Student: The target is a PIN domain-containing protein from a Micrarchaeota archaeon: MYFLDTYAMIEYLRGNRKAEKIIENGDFCTSDYQLMELYYISLREQGENRAEEYFEAFAIAKVSIPERTLKNAMKMRLEFQNKGKNISYVDAIGYAYSLENGMEFVTGDAAFAGLGNVENISR

The starting minibinder is: SHSPELIAELRAQLIEALEEFEADGEGTYDVDLSDESEDGLLRILHHVRRLARRTGNQRLQRAFFRVHRRIFRI

Computed backbone of the complex, before any changes:
Amino acid sequence: MYFLDTYAMIEYLRGNRKAEKIIENGDFCTSDYQLMELYYISLREQGENRAEEYFEAFAIAKVSIPERTLKNAMKMRLEFQNKGKNISYVDAIGYAYSLENGMEFVTGDAAFAGLGNVENISR
Amino acid sequence: SHSPELIAELRAQLIEALEEFEADGEGTYDVDLSDESEDGLLRILHHVRRLARRTGNQRLQRAFFRVHRRIFRI
Repeated sequence: MYFLDTYAMIEYLRGNRKAEKIIENGDFCTSDYQLMELYYISLREQGENRAEEYFEAFAIAKVSIPERTLKNAMKMRLEFQNKGKNISYVDAIGYAYSLENGMEFVTGDAAFAGLGNVENISR
Repeated sequence: SHSPELIAELRAQLIEALEEFEADGEGTYDVDLSDESEDGLLRILHHVRRLARRTGNQRLQRAFFRVHRRIFRI
């Protein structure tokens, strides 16, 4: 089962074939935190009508993030920072949830390179 | 607007997913299937979306995204 970061959803909307296979042939989820970022990017780049359409489409796959996962995500973010890697709060949440639930975290961010539960999509 | 042939194809994909959802014992559906127009297709698509979101059913979710992309040209 896949957890989509914001980049994965954006790449699907851009026609990335790997993202299309994951979304149309796989099992996946995401969260309000990723959806918030998707809405902002879509609003900035394509306007309110497109942002609403994309948000409502991917909201179908929304899961709730437990409070314990939010706290663990922030601990993990600090661990990344201590190793010289800056990841966003939202990436940390998605990664932590993925790890805790045995999911593949789908991202394009090099900070996650070499991690066992990460499916990297590239342009 | 989309061709009648495409509308019929996409409608059949959504109905198949709903029938399998029901046959697997995961729930029931109650959407009007009599309207074969594009508006009828969109009502079925929205029903599939709501049902998938409520139940977490991955077959309905995949069917939604396959059809949504063909209709809305994401």

Tutor: Every structure and outcome here is a computational prediction, with no experiment to confirm it.

Student: What do F64->W, F65->L and R69->L do to the binder?

Tutor: F64 rests on target A57 and I60, F65 nestles among target Y12, I23, F28, A57, F58 and I60, and R69 touches target Y12 and E20 and salt-bridges E24. Predicted affinity decreases sharply. No reliable complex emerges, so contacts cannot single out a culprit.

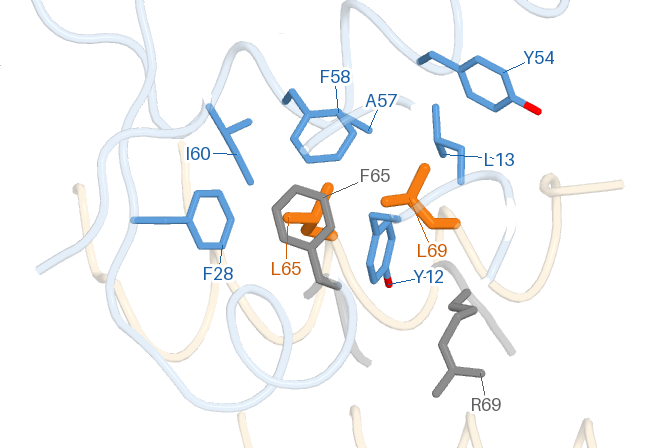
F65->L and R69->L near target Y12, F28 and F58, with old side chains gray, new ones orange and target residues blue. These views use one predicted model apiece and draw its polar contacts as dashes; the text goes by what most predictions agree on, which may be fewer bonds.

Student: What about R49->S, F65->Y and R69->W?

Tutor: R49 leans on target I60, F65 fills that hydrophobic pocket, and R69 pairs with target E24. The mutant is predicted to bind far worse, with no dependable placement. Removing two positive charges facing an acidic surface may contribute.

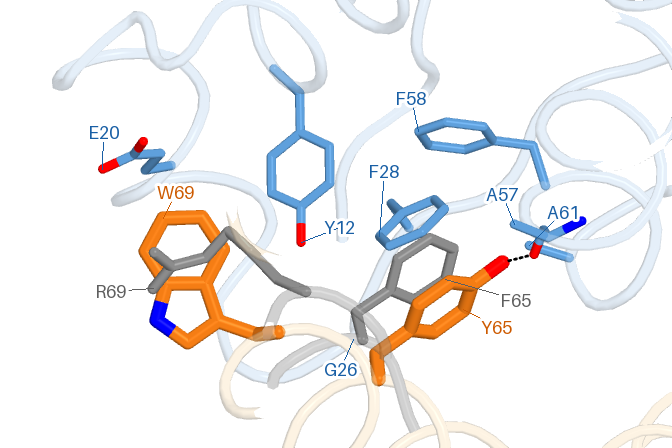
F65->Y and R69->W beside target Y12, E20 and F28.

Student: And F65->Y with R53->I?

Tutor: F65 occupies the pocket, while R53 touches target A59 and I60 near the like-charged K62. Predicted affinity holds steady. I53 keeps the I60 contact, and Y65 hydrogen-bonds to target A57's backbone, so the pocket seems to accept tyrosine.

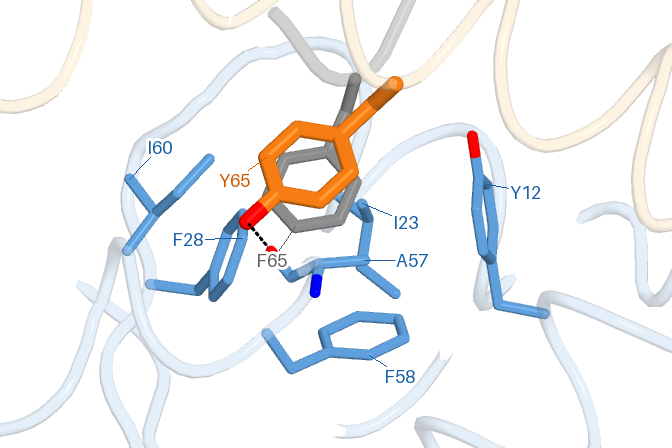
F65->Y among target Y12, I23, F28 and A57.

Student: How do Q58->L, R62->M and I74->S fare?

Tutor: Q58 hydrogen-bonds to target F28's backbone, R62 salt-bridges target D27, and I74 touches target L13 and Y54. The combination is expected to hurt. The binder shifts, with L58 and M62 against target F28 and S74 free. Trading directional polar contacts for greasy ones may favor this poorer arrangement.

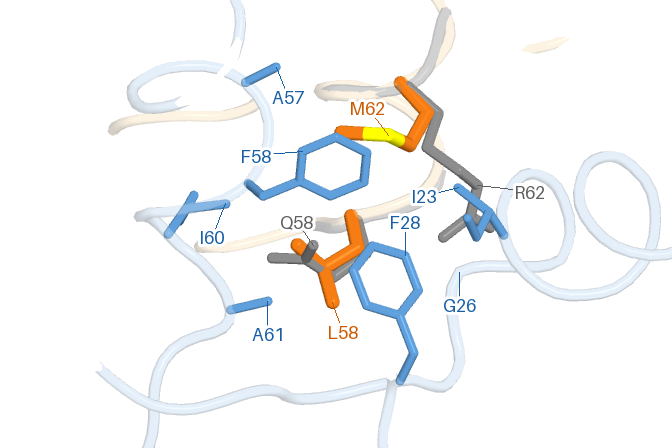
R62->M and Q58->L near target I23 and F28, with the old binder overlaid on the new pose.

Student: Suppose Q58->L comes with F64->M and F72->L?

Tutor: Q58 meets target D27 and F28, F64 covers target A57 and I60, and F72 lies against target E53. Predicted binding is about the same. L58 has no lasting partner, but M64 covers the same patch and L72 reaches target R50 and E53, suggesting neither ring is essential.

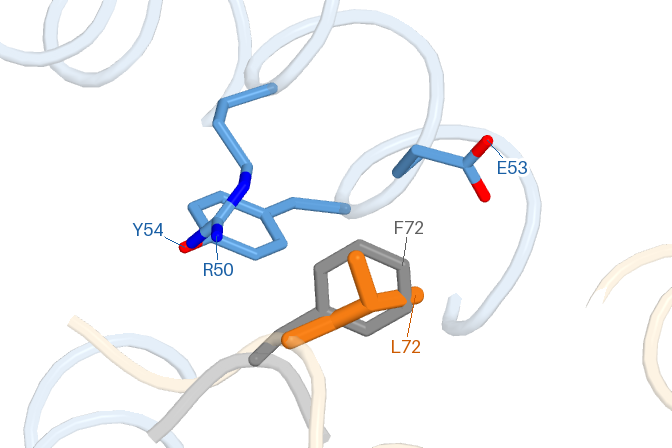
F72->L by target R50, E53 and Y54, with the old binder overlaid on the new pose.

Student: What of R53->M, F72->R and I74->Y?

Tutor: On the target, R53 touches A59 and I60, F72 touches E53, and I74 touches L13 and Y54. Little change in affinity is expected. M53 and R72 retain I60 and E53 respectively, while Y74 only grazes target R50, so the terminal isoleucine looks dispensable.

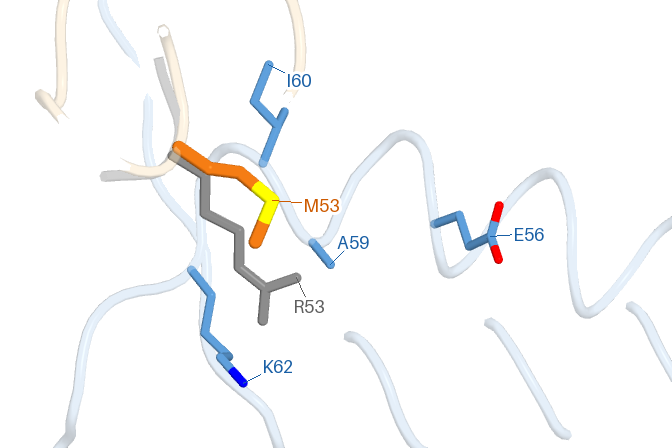
R53->M near target A59, I60 and K62.

Student: And A52->D with R69->M?

Tutor: A52, in the binder's second helix, sits against target I60, and R69, in the third, pairs with target E24. This is expected to hurt badly, and no convincing complex forms. An acid against a hydrophobic residue and a lost charge pair are both plausible causes.

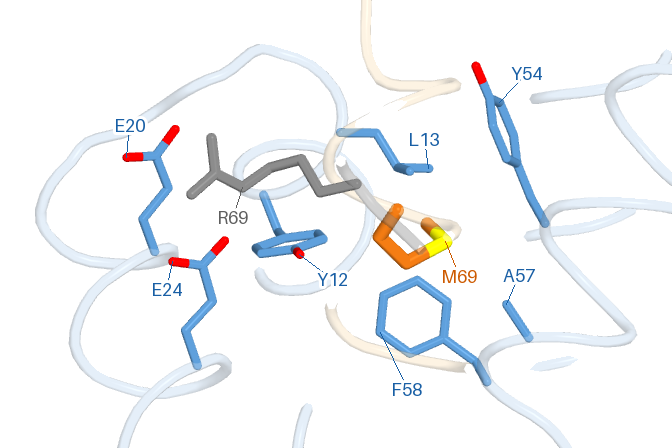
R69->M beside target Y12, E20 and E24.

Student: What happens with R53->Y, Q61->H and R69->Y?

Tutor: R53 and Q61 both touch target I60, Q61 hydrogen-bonds to target F28's backbone, and R69 faces target E20 and E24. Predicted affinity decreases steeply. The binder's placement is uncertain, but replacing R69 is a recurring suspect.

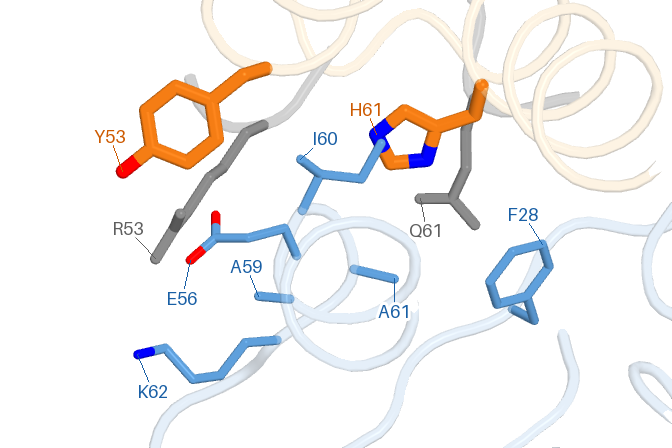
R53->Y and Q61->H near target F28, I60 and A61.

Student: How about R49->N, F64->E and F65->Y?

Tutor: All three original residues touch target I60, and both rings touch target A57. The mutant is predicted to bind worse. Those contacts survive, and N49 hydrogen-bonds to target E56's backbone. Since Y65 is tolerated elsewhere, the likelier costs are E64's charge on a nonpolar patch or the loss of R49.

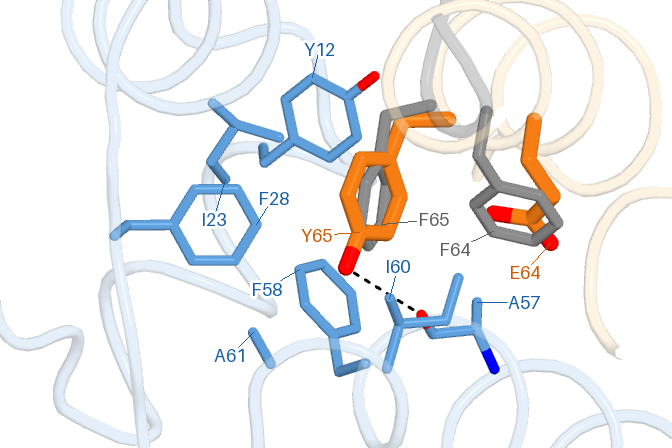
F65->Y and F64->E against target F28, A57 and I60.

Student: And F64->V, R66->Y and R69->S?

Tutor: F64 covers target A57 and I60, R66 hydrogen-bonds to target E24 and N25, and R69 also engages E24. Much worse binding is predicted, without a trustworthy arrangement to inspect. Valine offers less surface, and serine presumably cannot replace arginine's reach or charge.

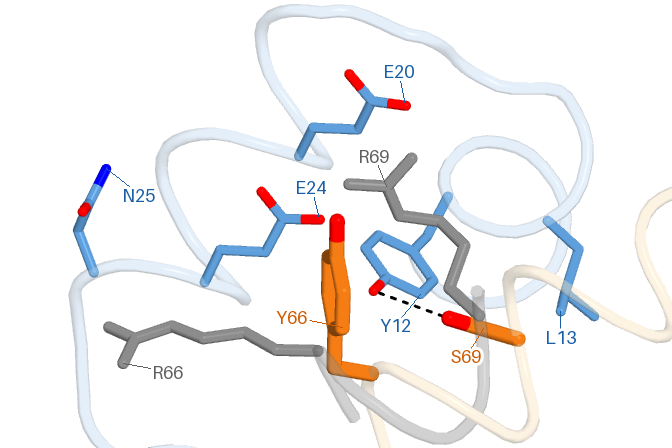
R69->S and R66->Y near target E20, E24 and N25.

Student: What do R49->H, Q58->Y and F65->L give?

Tutor: R49 touches target I60, Q58 meets target D27 and F28, and F65 fills the pocket. Predicted affinity decreases greatly, and the binder finds no clear position despite keeping R69. Both mutants carrying L65 fare badly, hinting that the pocket needs a ring, though neither isolates that substitution.

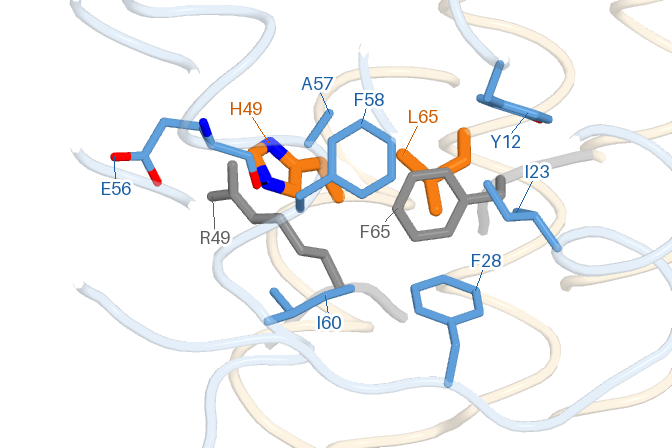
F65->L and R49->H by target Y12, F28 and I60.

Student: What about R53->H with R69->E?

Tutor: R53 rests on target A59 and I60, and R69 salt-bridges target E24. The pair is expected to hurt severely. No reliable structure results, but E69 would probably repel target E20 and E24.

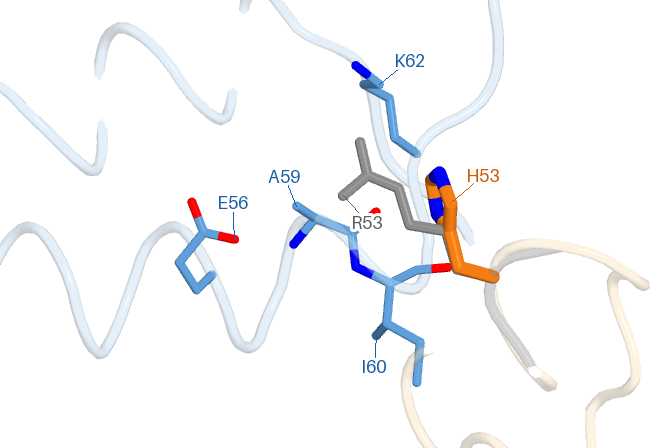
R53->H near target A59, I60 and K62, with the mutant overlaid on the parent's pose.

Student: And R66->Y with H68->N?

Tutor: R66 hydrogen-bonds to target E24 and N25, while H68 brushes target E53 and A57. Predicted affinity is essentially unchanged. Neither replacement makes much contact. Binder R70 takes over the E24 salt bridge from R69, which hydrogen-bonds to target Y12's backbone, perhaps compensating.

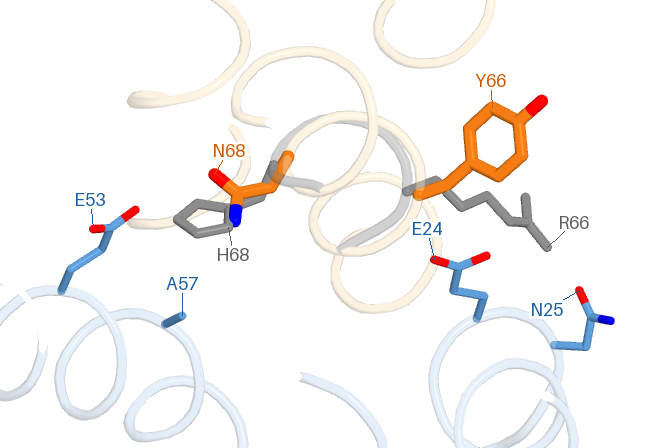
R66->Y and H68->N near target E24, N25, E53 and A57.

Student: What follows from Q61->R and I74->Q?

Tutor: Q61 contacts target F28, I60 and A61, and I74 lies on target L13 and Y54. This mutant is predicted to bind better and becomes the parent sequence. R61 keeps the hydrogen bond to F28's backbone, and Q74 skims target L13 and R14. Binder H46, R49 and H68 gain contacts with target E53, E56 and Y54 respectively, which may explain the gain, but neither substitution can be credited alone.

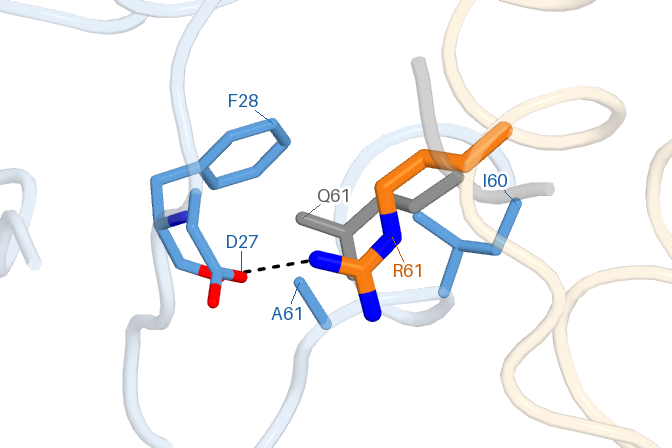
Q61->R beside target D27, F28, I60 and A61.

Student: From that parent, what about R53->Q, R61->K and R73->W?

Tutor: R53 now salt-bridges target E56, R61 bonds to target F28's backbone, and R73 salt-bridges target E20. Predicted affinity decreases sharply. Q53 still touches target I60, K61 bonds to target G26's backbone instead, and W73 lies along target L13 to G15. Losing two salt bridges and moving that hydrogen bond may together be responsible.

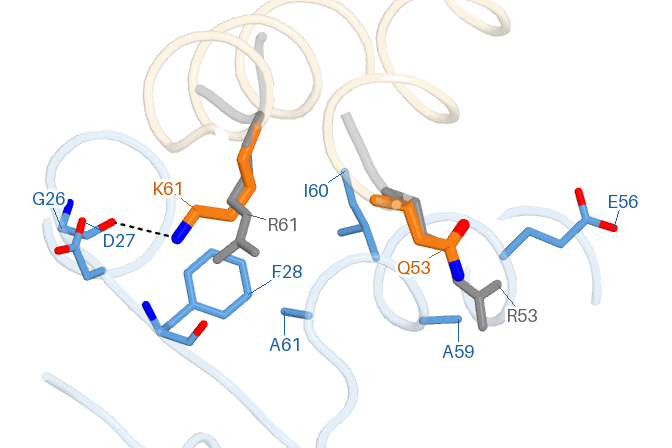
R61->K and R53->Q near target G26, F28, E56 and I60.

Student: And S34->T with Q58->L?

Tutor: S34 sits in a loop with no stable target contact, and Q58 now only grazes target D27. The predicted effect is neutral, so the parent sequence stays. T34 remains free and L58 touches target G26, suggesting both positions are peripheral.

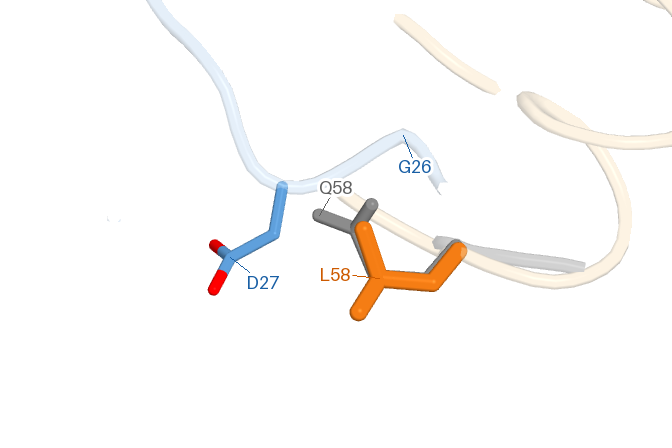
Q58->L beside target G26 and D27.

Student: How do R54->A, H68->F and R73->A fare?

Tutor: R54 has no regular partner, H68 hydrogen-bonds to target E53 and touches Y54 and A57, and R73 pairs with target E20. Predicted affinity increases, and all three are kept. A54 stays free, while F68 lies against target L13, E53, Y54 and A57. A73 also touches L13, and binder R49 gains a salt bridge to E53. Broader hydrophobic packing by F68 is a plausible reason, though it is not tested alone.

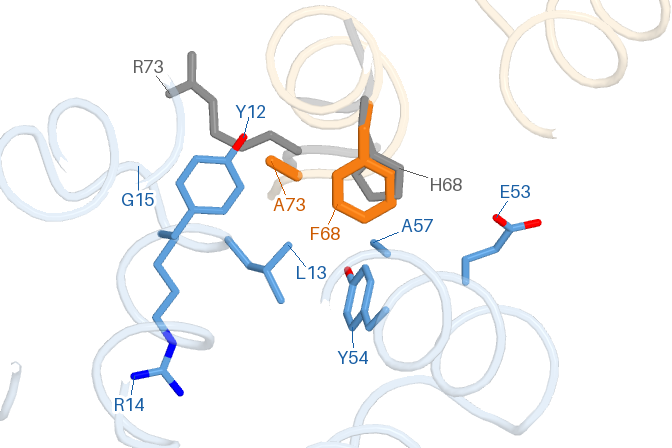
H68->F and R73->A among target L13, E53, Y54 and A57.

Student: Which design is best overall?

Tutor: That one, carrying R54->A, Q61->R, H68->F, R73->A and I74->Q. It is predicted to bind far better than the start, with a confidently modelled interface: SHSPELIAELRAQLIEALEEFEADGEGTYDVDLSDESEDGLLRILHHVRRLARATGNQRLRRAFFRVFRRIFAQ

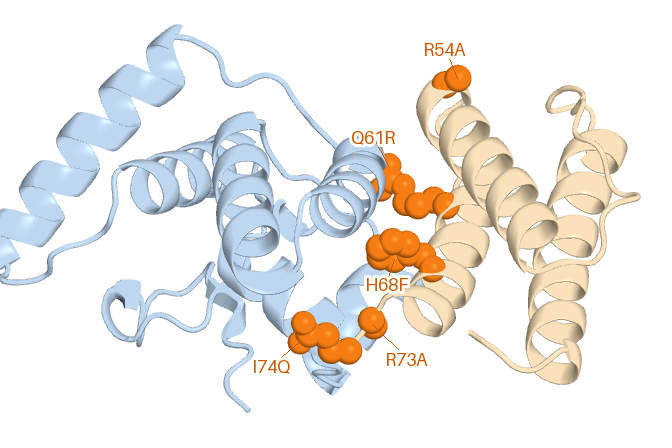
The final complex, with the target pale blue, the binder pale orange and substituted side chains as orange spheres.

Student: So what does this target want from a binder?

Tutor: The predictions favor a hydrophobic face on the binder's third helix, bordered by positive charges. Position 65 suits an aromatic ring in the pocket of target Y12, I23, F28, A57 and F58. Position 64 suits a sizeable nonpolar residue, phenylalanine or methionine, over target A57 and I60, and F68 extends that face toward target L13 and Y54.

Around it, they favor R69 beside target E20 and E24, R61 at target F28's backbone, and R49 near target E53. Every mutant replacing R69 is predicted to bind far worse, although each carries other substitutions. Binder positions 58, 66, 72 and 74 appear more forgiving. The predictions argue against losing R69, shrinking F65 to leucine, or placing acids at 52 or 64 against target I60, with the caution that these lessons all come from combined substitutions.